# Side-chain swaps in a minibinder against a BON domain-containing protein

The target was a BON domain-containing protein from Pleosporales.

Target sequence: MSSVALSPLAQSADKQLLFSRLGLNEQVHKLLLVGGHVEVGRCSADTVTVQGEAQAARDRLSRNQINLTDQSRADPSVTAPYKWDEISETAKHYEILTVVNNAGPQTKPYYGMGRYTTNVSEENWVARWYLWHSFRYRDNRDHRARTGASSSSQTYGGKYLPGI

Starting binder sequence: SSMAEFFRIYGLAFELMLILFDALDRGEDPRAKVREFLSKYSEEEQRSIMLMLGVQVEVYAPEMTPEEREMFRRILQ

Structure prediction before any mutation:
Amino acid sequence: MSSVALSPLAQSADKQLLFSRLGLNEQVHKLLLVGGHVEVGRCSADTVTVQGEAQAARDRLSRNQINLTDQSRADPSVTAPYKWDEISETAKHYEILTVVNNAGPQTKPYYGMGRYTTNVSEENWVARWYLWHSFRYRDNRDHRARTGASSSSQTYGGKYLPGI
Amino acid sequence: SSMAEFFRIYGLAFELMLILFDALDRGEDPRAKVREFLSKYSEEEQRSIMLMLGVQVEVYAPEMTPEEREMFRRILQ
């Protein structure tokens, strides 16, 4: 007994059903549409603004040793700019709330989607998520630069240099 | 939820971006890395991941080298 659940009308709505199955929403669709309006590959202005606020927060956290964990503060190899895992959760929490409190009218609705309250504090997983990705981006580049500089400084087997 | 799915696609695109930076450093073929990464996902997911990668590349382009930008230009065209 075959189902008629996939009538021609259901197939004509396949795009919306497919987006729902993939979990795409109007916000992702708007990002894709804004890219279409300014041609593919352009960022939404709201998304760019949220990332910019996260990068500024990363830089504020990364420059001040008061933000370090006790372990990282005691470690002489830890130098600025500080990494995500070197920064205390207390410092991250306060910075996240500061970003949300100071958010402009264009970004505040995006942070509002991530607000929740524990028994002891207000939290924001959207602001935290963008902040963490801003650290991951920079830390990946710093690691790559350090590895590349280390590799390029090696002299392979040769010790002889011709005189001038 | 659809918000959870948005952040899942964002995270996948971000992972792919980092993989491609690593591929460039190692002299590996970026297109092969894209195919390998995307092989686990449906065509609609692949499209969503690649569109989100384009958004992220625009965000980070000012911090990229000319070589990195050229790699993404070729992949995203």

All structures and binding effects here are model predictions, and experiments might show otherwise.

Trial 1. L51E/E63D was tried, and predicted binding dropped relative to the starting design, which remained the baseline. Binder L51, in helix 3, had only grazed target L32, while binder E63, in a loop, had rested against target Y137 and formed a backbone hydrogen bond with R141. The variant could not be placed reliably on the target, so its contacts were unknown. A charge near a hydrophobic residue or a shorter acid in the loop may have been unfavorable, but the two effects could not be separated.

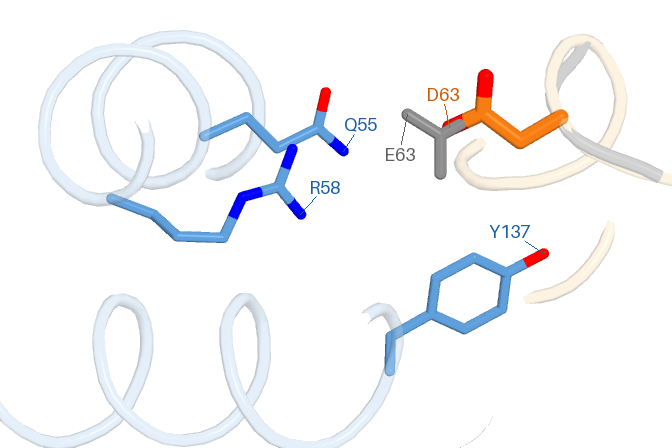
E63D laid onto the earlier design's pose, with the old side chain in gray, the new one in orange and target Q55, R58 and Y137 in blue. Only one of the repeated predictions is pictured each time, with dashes for its possible hydrogen bonds; the discussion ignores those that don't recur across predictions.

Trial 2. Per the model, V59G probably impaired recognition of the target, and it was not kept. Binder V59, in helix 3, had lain against target Q51, and no dependable binding arrangement emerged without it. Glycine has no side chain to pack and tends to loosen helices, either of which could have mattered in this sequence background.

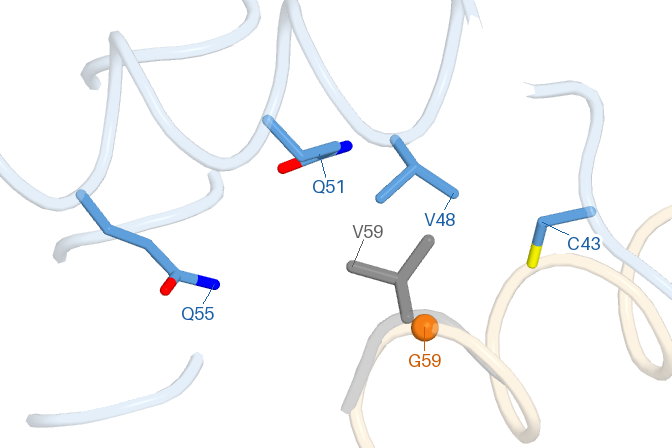
V59G overlaid on the earlier design's pose, with target C43, V48, Q51 and Q55.

Trial 3. With F14Y, predicted binding worsened sharply, and the baseline stood. Binder F14, in helix 1, had nestled among target H133, R136 and Y137. Tyrosine adds only a hydroxyl, so the site may have lacked room for that group or a partner to compensate for burying it. The variant's position was too uncertain to confirm either explanation.

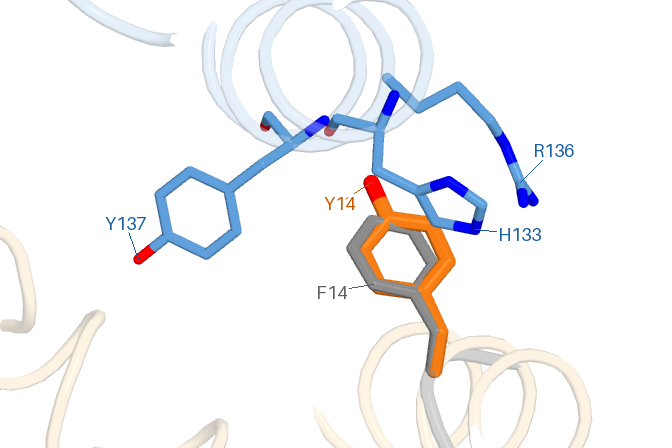
F14Y overlaid on the earlier design's pose, with target H133, R136 and Y137.

Trial 4. One would expect the Q56V variant to bind the target more tightly than the baseline, and the swap was carried forward. Neither glutamine nor valine at this helix 3 position touched the target consistently, so direct contacts did not explain the gain. The binder shifted on the target, suggesting an indirect effect, perhaps through the way the smaller, nonpolar side chain fitted among the binder's own helices.

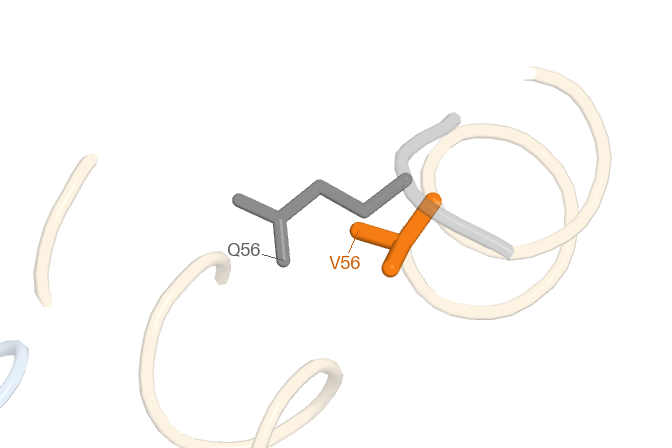
Q56V, with no target residue near enough to be drawn.

Trial 5. The computed outcome of S2T/E63H was a strongly destabilized complex, so the Q56V design remained the baseline. Binder position 2 had no persistent target contact as serine or threonine. Binder E63 had leaned on target Y137, whereas H63 met target V34 and made a backbone hydrogen bond with R141, with the binder in a different pose. Removing an acid near the target's arginines may have contributed, although the histidine was not tested alone.

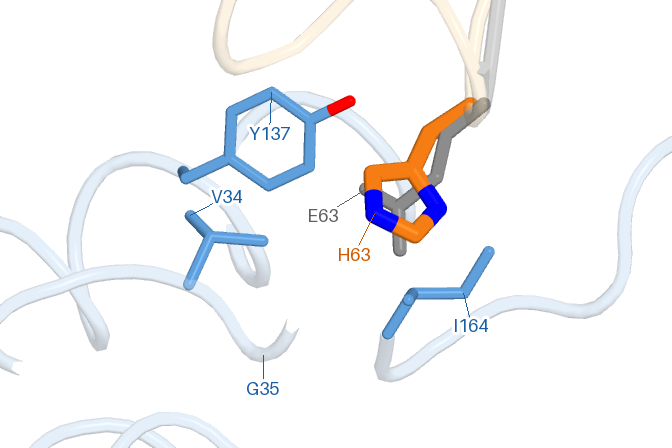
E63H with target V34, G35, Y137 and I164, the old binder laid onto the new pose.

Trial 6. M3A/R8T was tried, and modelled binding fell, so neither swap was retained. Binder M3, at the start of helix 1, had packed against target M113 and W125, but alanine kept no lasting contact. Binder position 8 did not engage the target steadily before or after. Lost hydrophobic packing was the simplest explanation, though threonine's poorer helix-forming tendency could also have played a part.

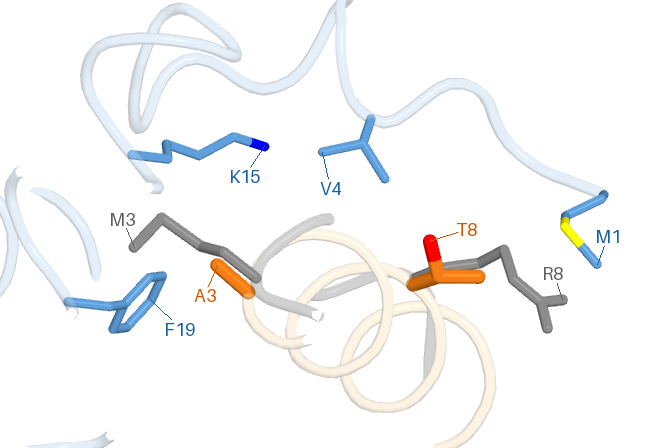
M3A/R8T with target M1, V4, K15 and F19, the old binder laid onto the new pose.

Trial 7. Per the model, L51M probably left recognition of the target intact, and the baseline was unchanged. Binder L51 had brushed target V38 in the baseline, while methionine settled against target V40 in a shifted pose. The position appeared to tolerate either nonpolar side chain, with no evident benefit from the closer contact.

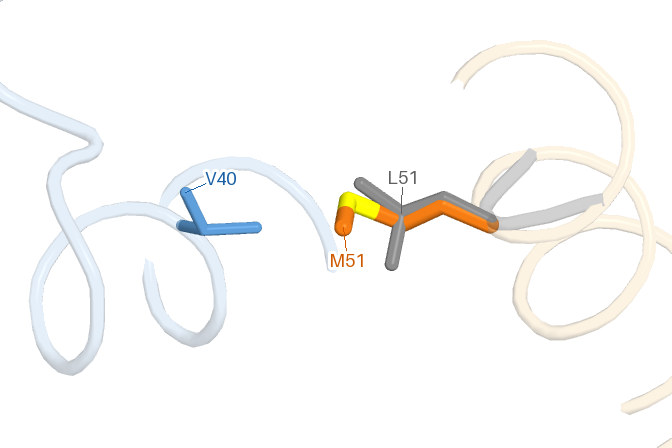
L51M with target V40, the old binder superposed on the new pose.

Trial 8. Predicted binding with F6Y held, and the swap was not adopted. Binder F6, in helix 1, had no consistent partner in the baseline. As the pose shifted, tyrosine reached target L32 and hydrogen-bonded to T47 and Y130. These bonds may only have repaid the cost of removing the polar groups from water.

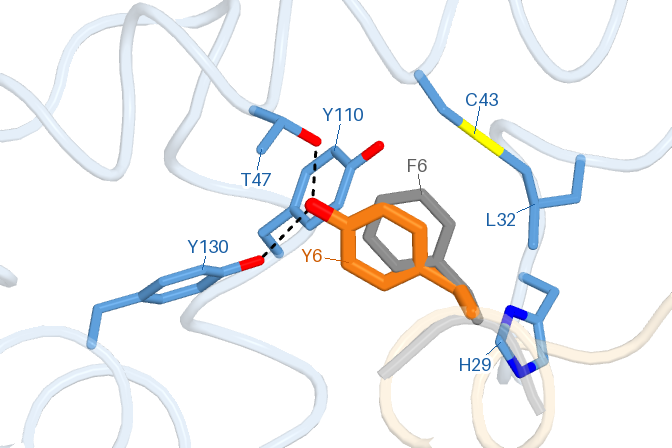
F6Y with target H29, L32, C43, T47, Y110 and Y130, the old binder superposed on the new pose.

Trial 9. One would expect the F6W/V55M variant to bind about as tightly as the baseline, which was retained. The binder's new tryptophan lay against a hydrophobic patch formed by target L31, L32 and C43. In helix 3, binder V55 had contacted target T47, whereas methionine contacted S44, and the pose moved. Together with trial 8, this suggested that extra contact at position 6 offered little, although opposing effects of the two swaps could not be excluded.

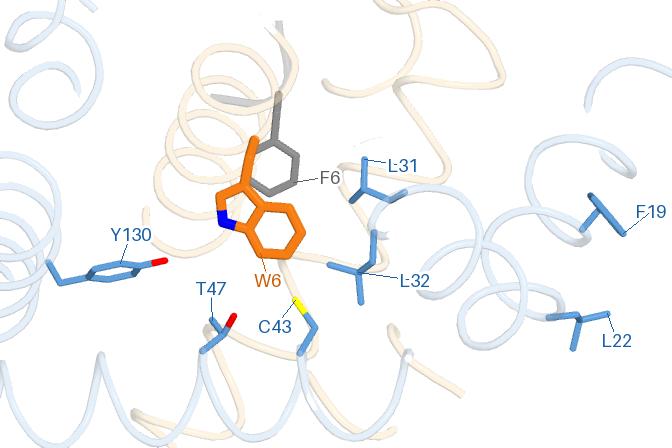
F6W with target F19, L22, L31, L32, C43, T47 and Y130.

Trial 10. The computed outcome of E15D/V59G was a greatly stabilized complex, and both swaps joined Q56V in the new baseline. In helix 1, binder D15 preserved the salt bridge that glutamate had made with target R136, using a shorter side chain. Binder V59 had packed against target Q51, whereas G59 formed a backbone hydrogen bond with target Q55. As the pose shifted, target Q51 gained packing from binder Y10 and a backbone hydrogen bond with binder V55. Binder Y60 exchanged its hydrogen bond to target Q51 for one to the backbone of target S134. Removing the valine may have let helix 3 settle closer. However, V59G alone had lowered predicted binding in trial 2, so any benefit from glycine presumably depended on Q56V, E15D or both, and neither new swap could be credited separately.

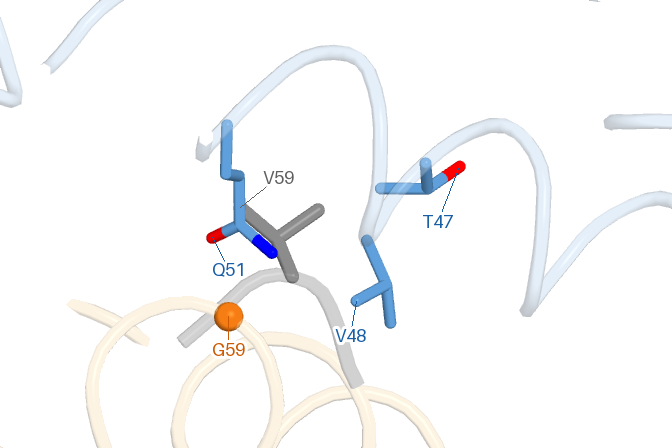
V59G with target T47, V48 and Q51.

Trial 11. S1D/M3W was tried, and binding held steady, per the model, so the baseline stayed. Binder S1 had hydrogen-bonded to target K15, but aspartate found no regular partner. Binder M3 had touched target V28, M113 and W125, of which tryptophan kept only M113. The pose shifted and binder F6 came against target C43, which may have offset these losses.

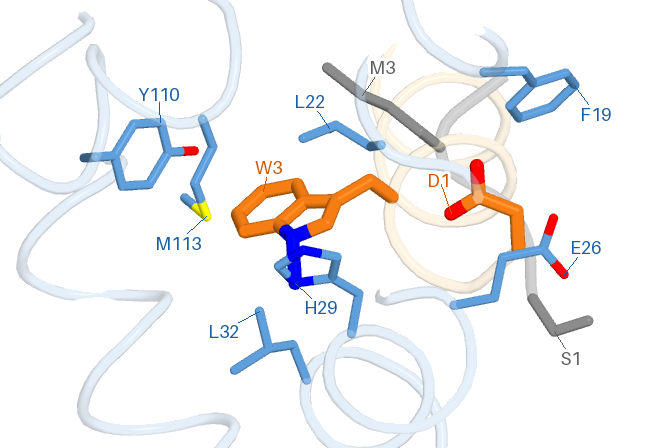
S1D/M3W with target F19, L22, E26, H29, L32, Y110 and M113.

Trial 12. Per the model, E68D probably made little difference to recognition, and it was not carried forward. Binder E68, in helix 4, had formed salt bridges with target R141 and R144, while the shorter aspartate reached only R144. In the shifted pose, binder E63 also lost its backbone hydrogen bond with target R141, and binder F6 gained contact with target C43. An acid of either length seemed adequate beside these arginines.

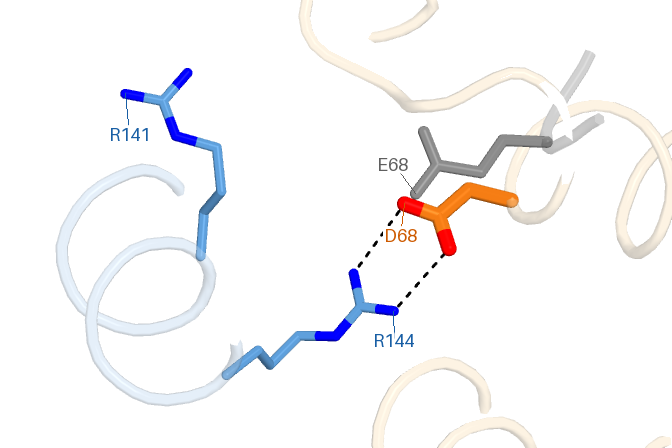
E68D with target R141 and R144.

Trial 13. Modelled binding with M3L/R74F stayed level, leaving the baseline in place. The pose shifted, and leucine at binder position 3 kept methionine's contacts with target M113 and W125 but not V28. Binder position 74, in helix 4, had no sustained target contact in either form. Taken with trials 6 and 11, this was consistent with position 3 needing hydrophobic bulk more than a particular shape, though each of these trials included a second swap.

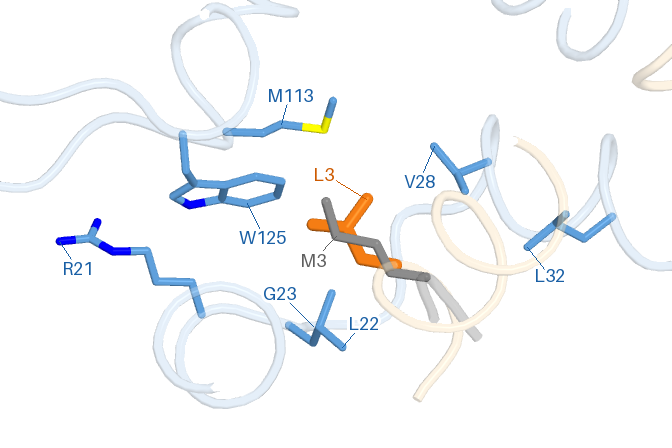
M3L with target R21, L22, G23, V28, L32, M113 and W125.

Trial 14. One would expect the S1Y variant to bind about as tightly as the baseline, and it was set aside. In place of serine's hydrogen bond to target K15, the tyrosine residue made a backbone hydrogen bond with target H37, paired backbone to backbone with V38 and rested on V40 as the pose moved. Changing partners with so little effect suggested that the binder's N-terminus was not a critical anchor.

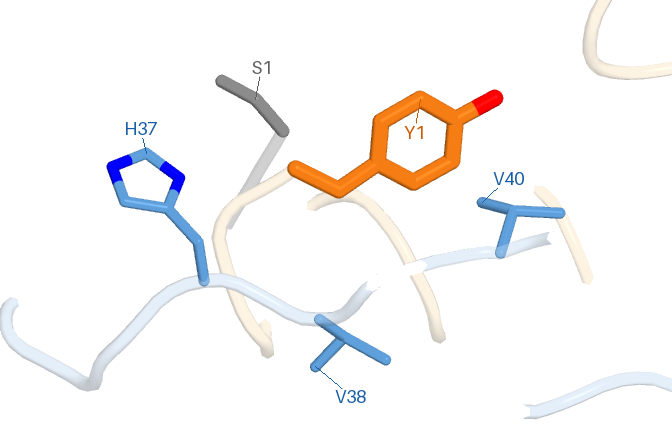
S1Y with target H37, V38 and V40, the old binder laid onto the new pose.

Trial 15. The computed outcome of F21T/V55Q was a complex of essentially unchanged stability, and the baseline was kept. Binder F21, in helix 1, had lain against target Y137 and R144, whereas threonine hydrogen-bonded to R144. Glutamine at binder position 55 retained valine's contact with target S44 and its backbone hydrogen bond with Q51, but lost T47. In the shifted pose, binder L18 reached target Y137, and binder D22 gained a hydrogen bond to target N140 and a salt bridge with R144. Meanwhile, binder E63 lost its backbone hydrogen bond with target Y137, and binder E68 its salt bridge with target R141. The gains and losses plausibly balanced.

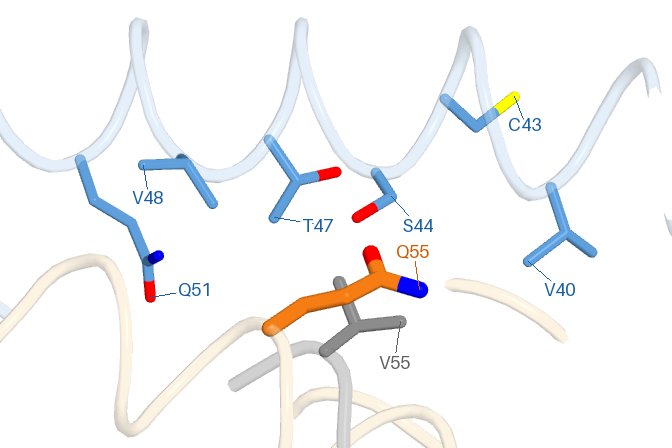
Binder V55Q with target V40, C43, S44, T47, V48 and Q51.

Trial 16. Y60E/E63A was tried, and predicted binding fell steeply, so the swaps were discarded. Binder Y60, in helix 3, had fitted among target Q51, Q55, S134 and Y137 and hydrogen-bonded to the S134 backbone. Binder E63 had touched target Q55 and Y137, formed a salt bridge with R58 and made backbone hydrogen bonds with Y137 and R141, despite lying near the like charge of target D59. The variant had no trustworthy pose. Replacing an enclosed aromatic ring with a charge and removing the loop's acid could each have been costly, but their shares were unresolved.

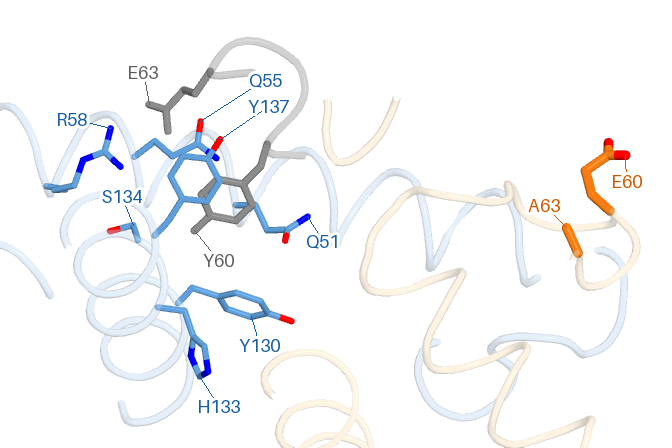
Y60E/E63A overlaid on the earlier design's pose, with target Q51, Q55, R58, Y130, H133, S134 and Y137.

The best design overall came from trial 10, carried E15D/Q56V/V59G and was predicted to bind far better than the starting design, with a confidently modelled interface.

Final binder sequence: SSMAEFFRIYGLAFDLMLILFDALDRGEDPRAKVREFLSKYSEEEQRSIMLMLGVVVEGYAPEMTPEEREMFRRILQ

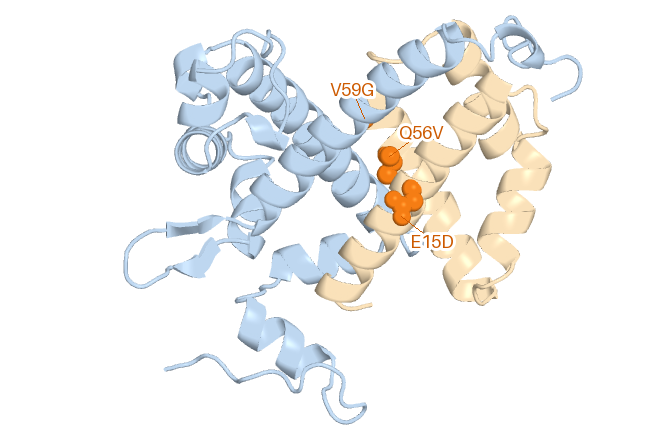
The whole final complex, with the target in pale blue, the binder in pale orange and side chains that differ from the start as orange spheres.

Against this target, the predictions favored a binder with an aromatic and hydrophobic face on helix 1. Binder F7, Y10 and F14 covered the target helix from W125 to Y137, with binder M17, L18 and F21 extending that surface toward target R144. Of these, only positions 14 and 21 were varied: phenylalanine was strongly preferred to tyrosine at 14, while threonine was tolerated at 21 alongside V55Q. A sizeable hydrophobic residue at binder position 3 appeared to suit target M113. Acids at binder positions 15, 25, 63 and 68 complemented target R136, R144, R58 and R141/R144, respectively.

In helix 3, the predictions favored keeping binder Y60 and placing valine at 56, with glycine at 59 favored only in combination with D15 and V56. They argued against tyrosine at 14 and, on the weaker evidence of paired swaps, against alanine at 3, glutamate at 51 or 60, and replacing E63. New contacts from binder positions 1, 6 and 51 brought no predicted gain in binding.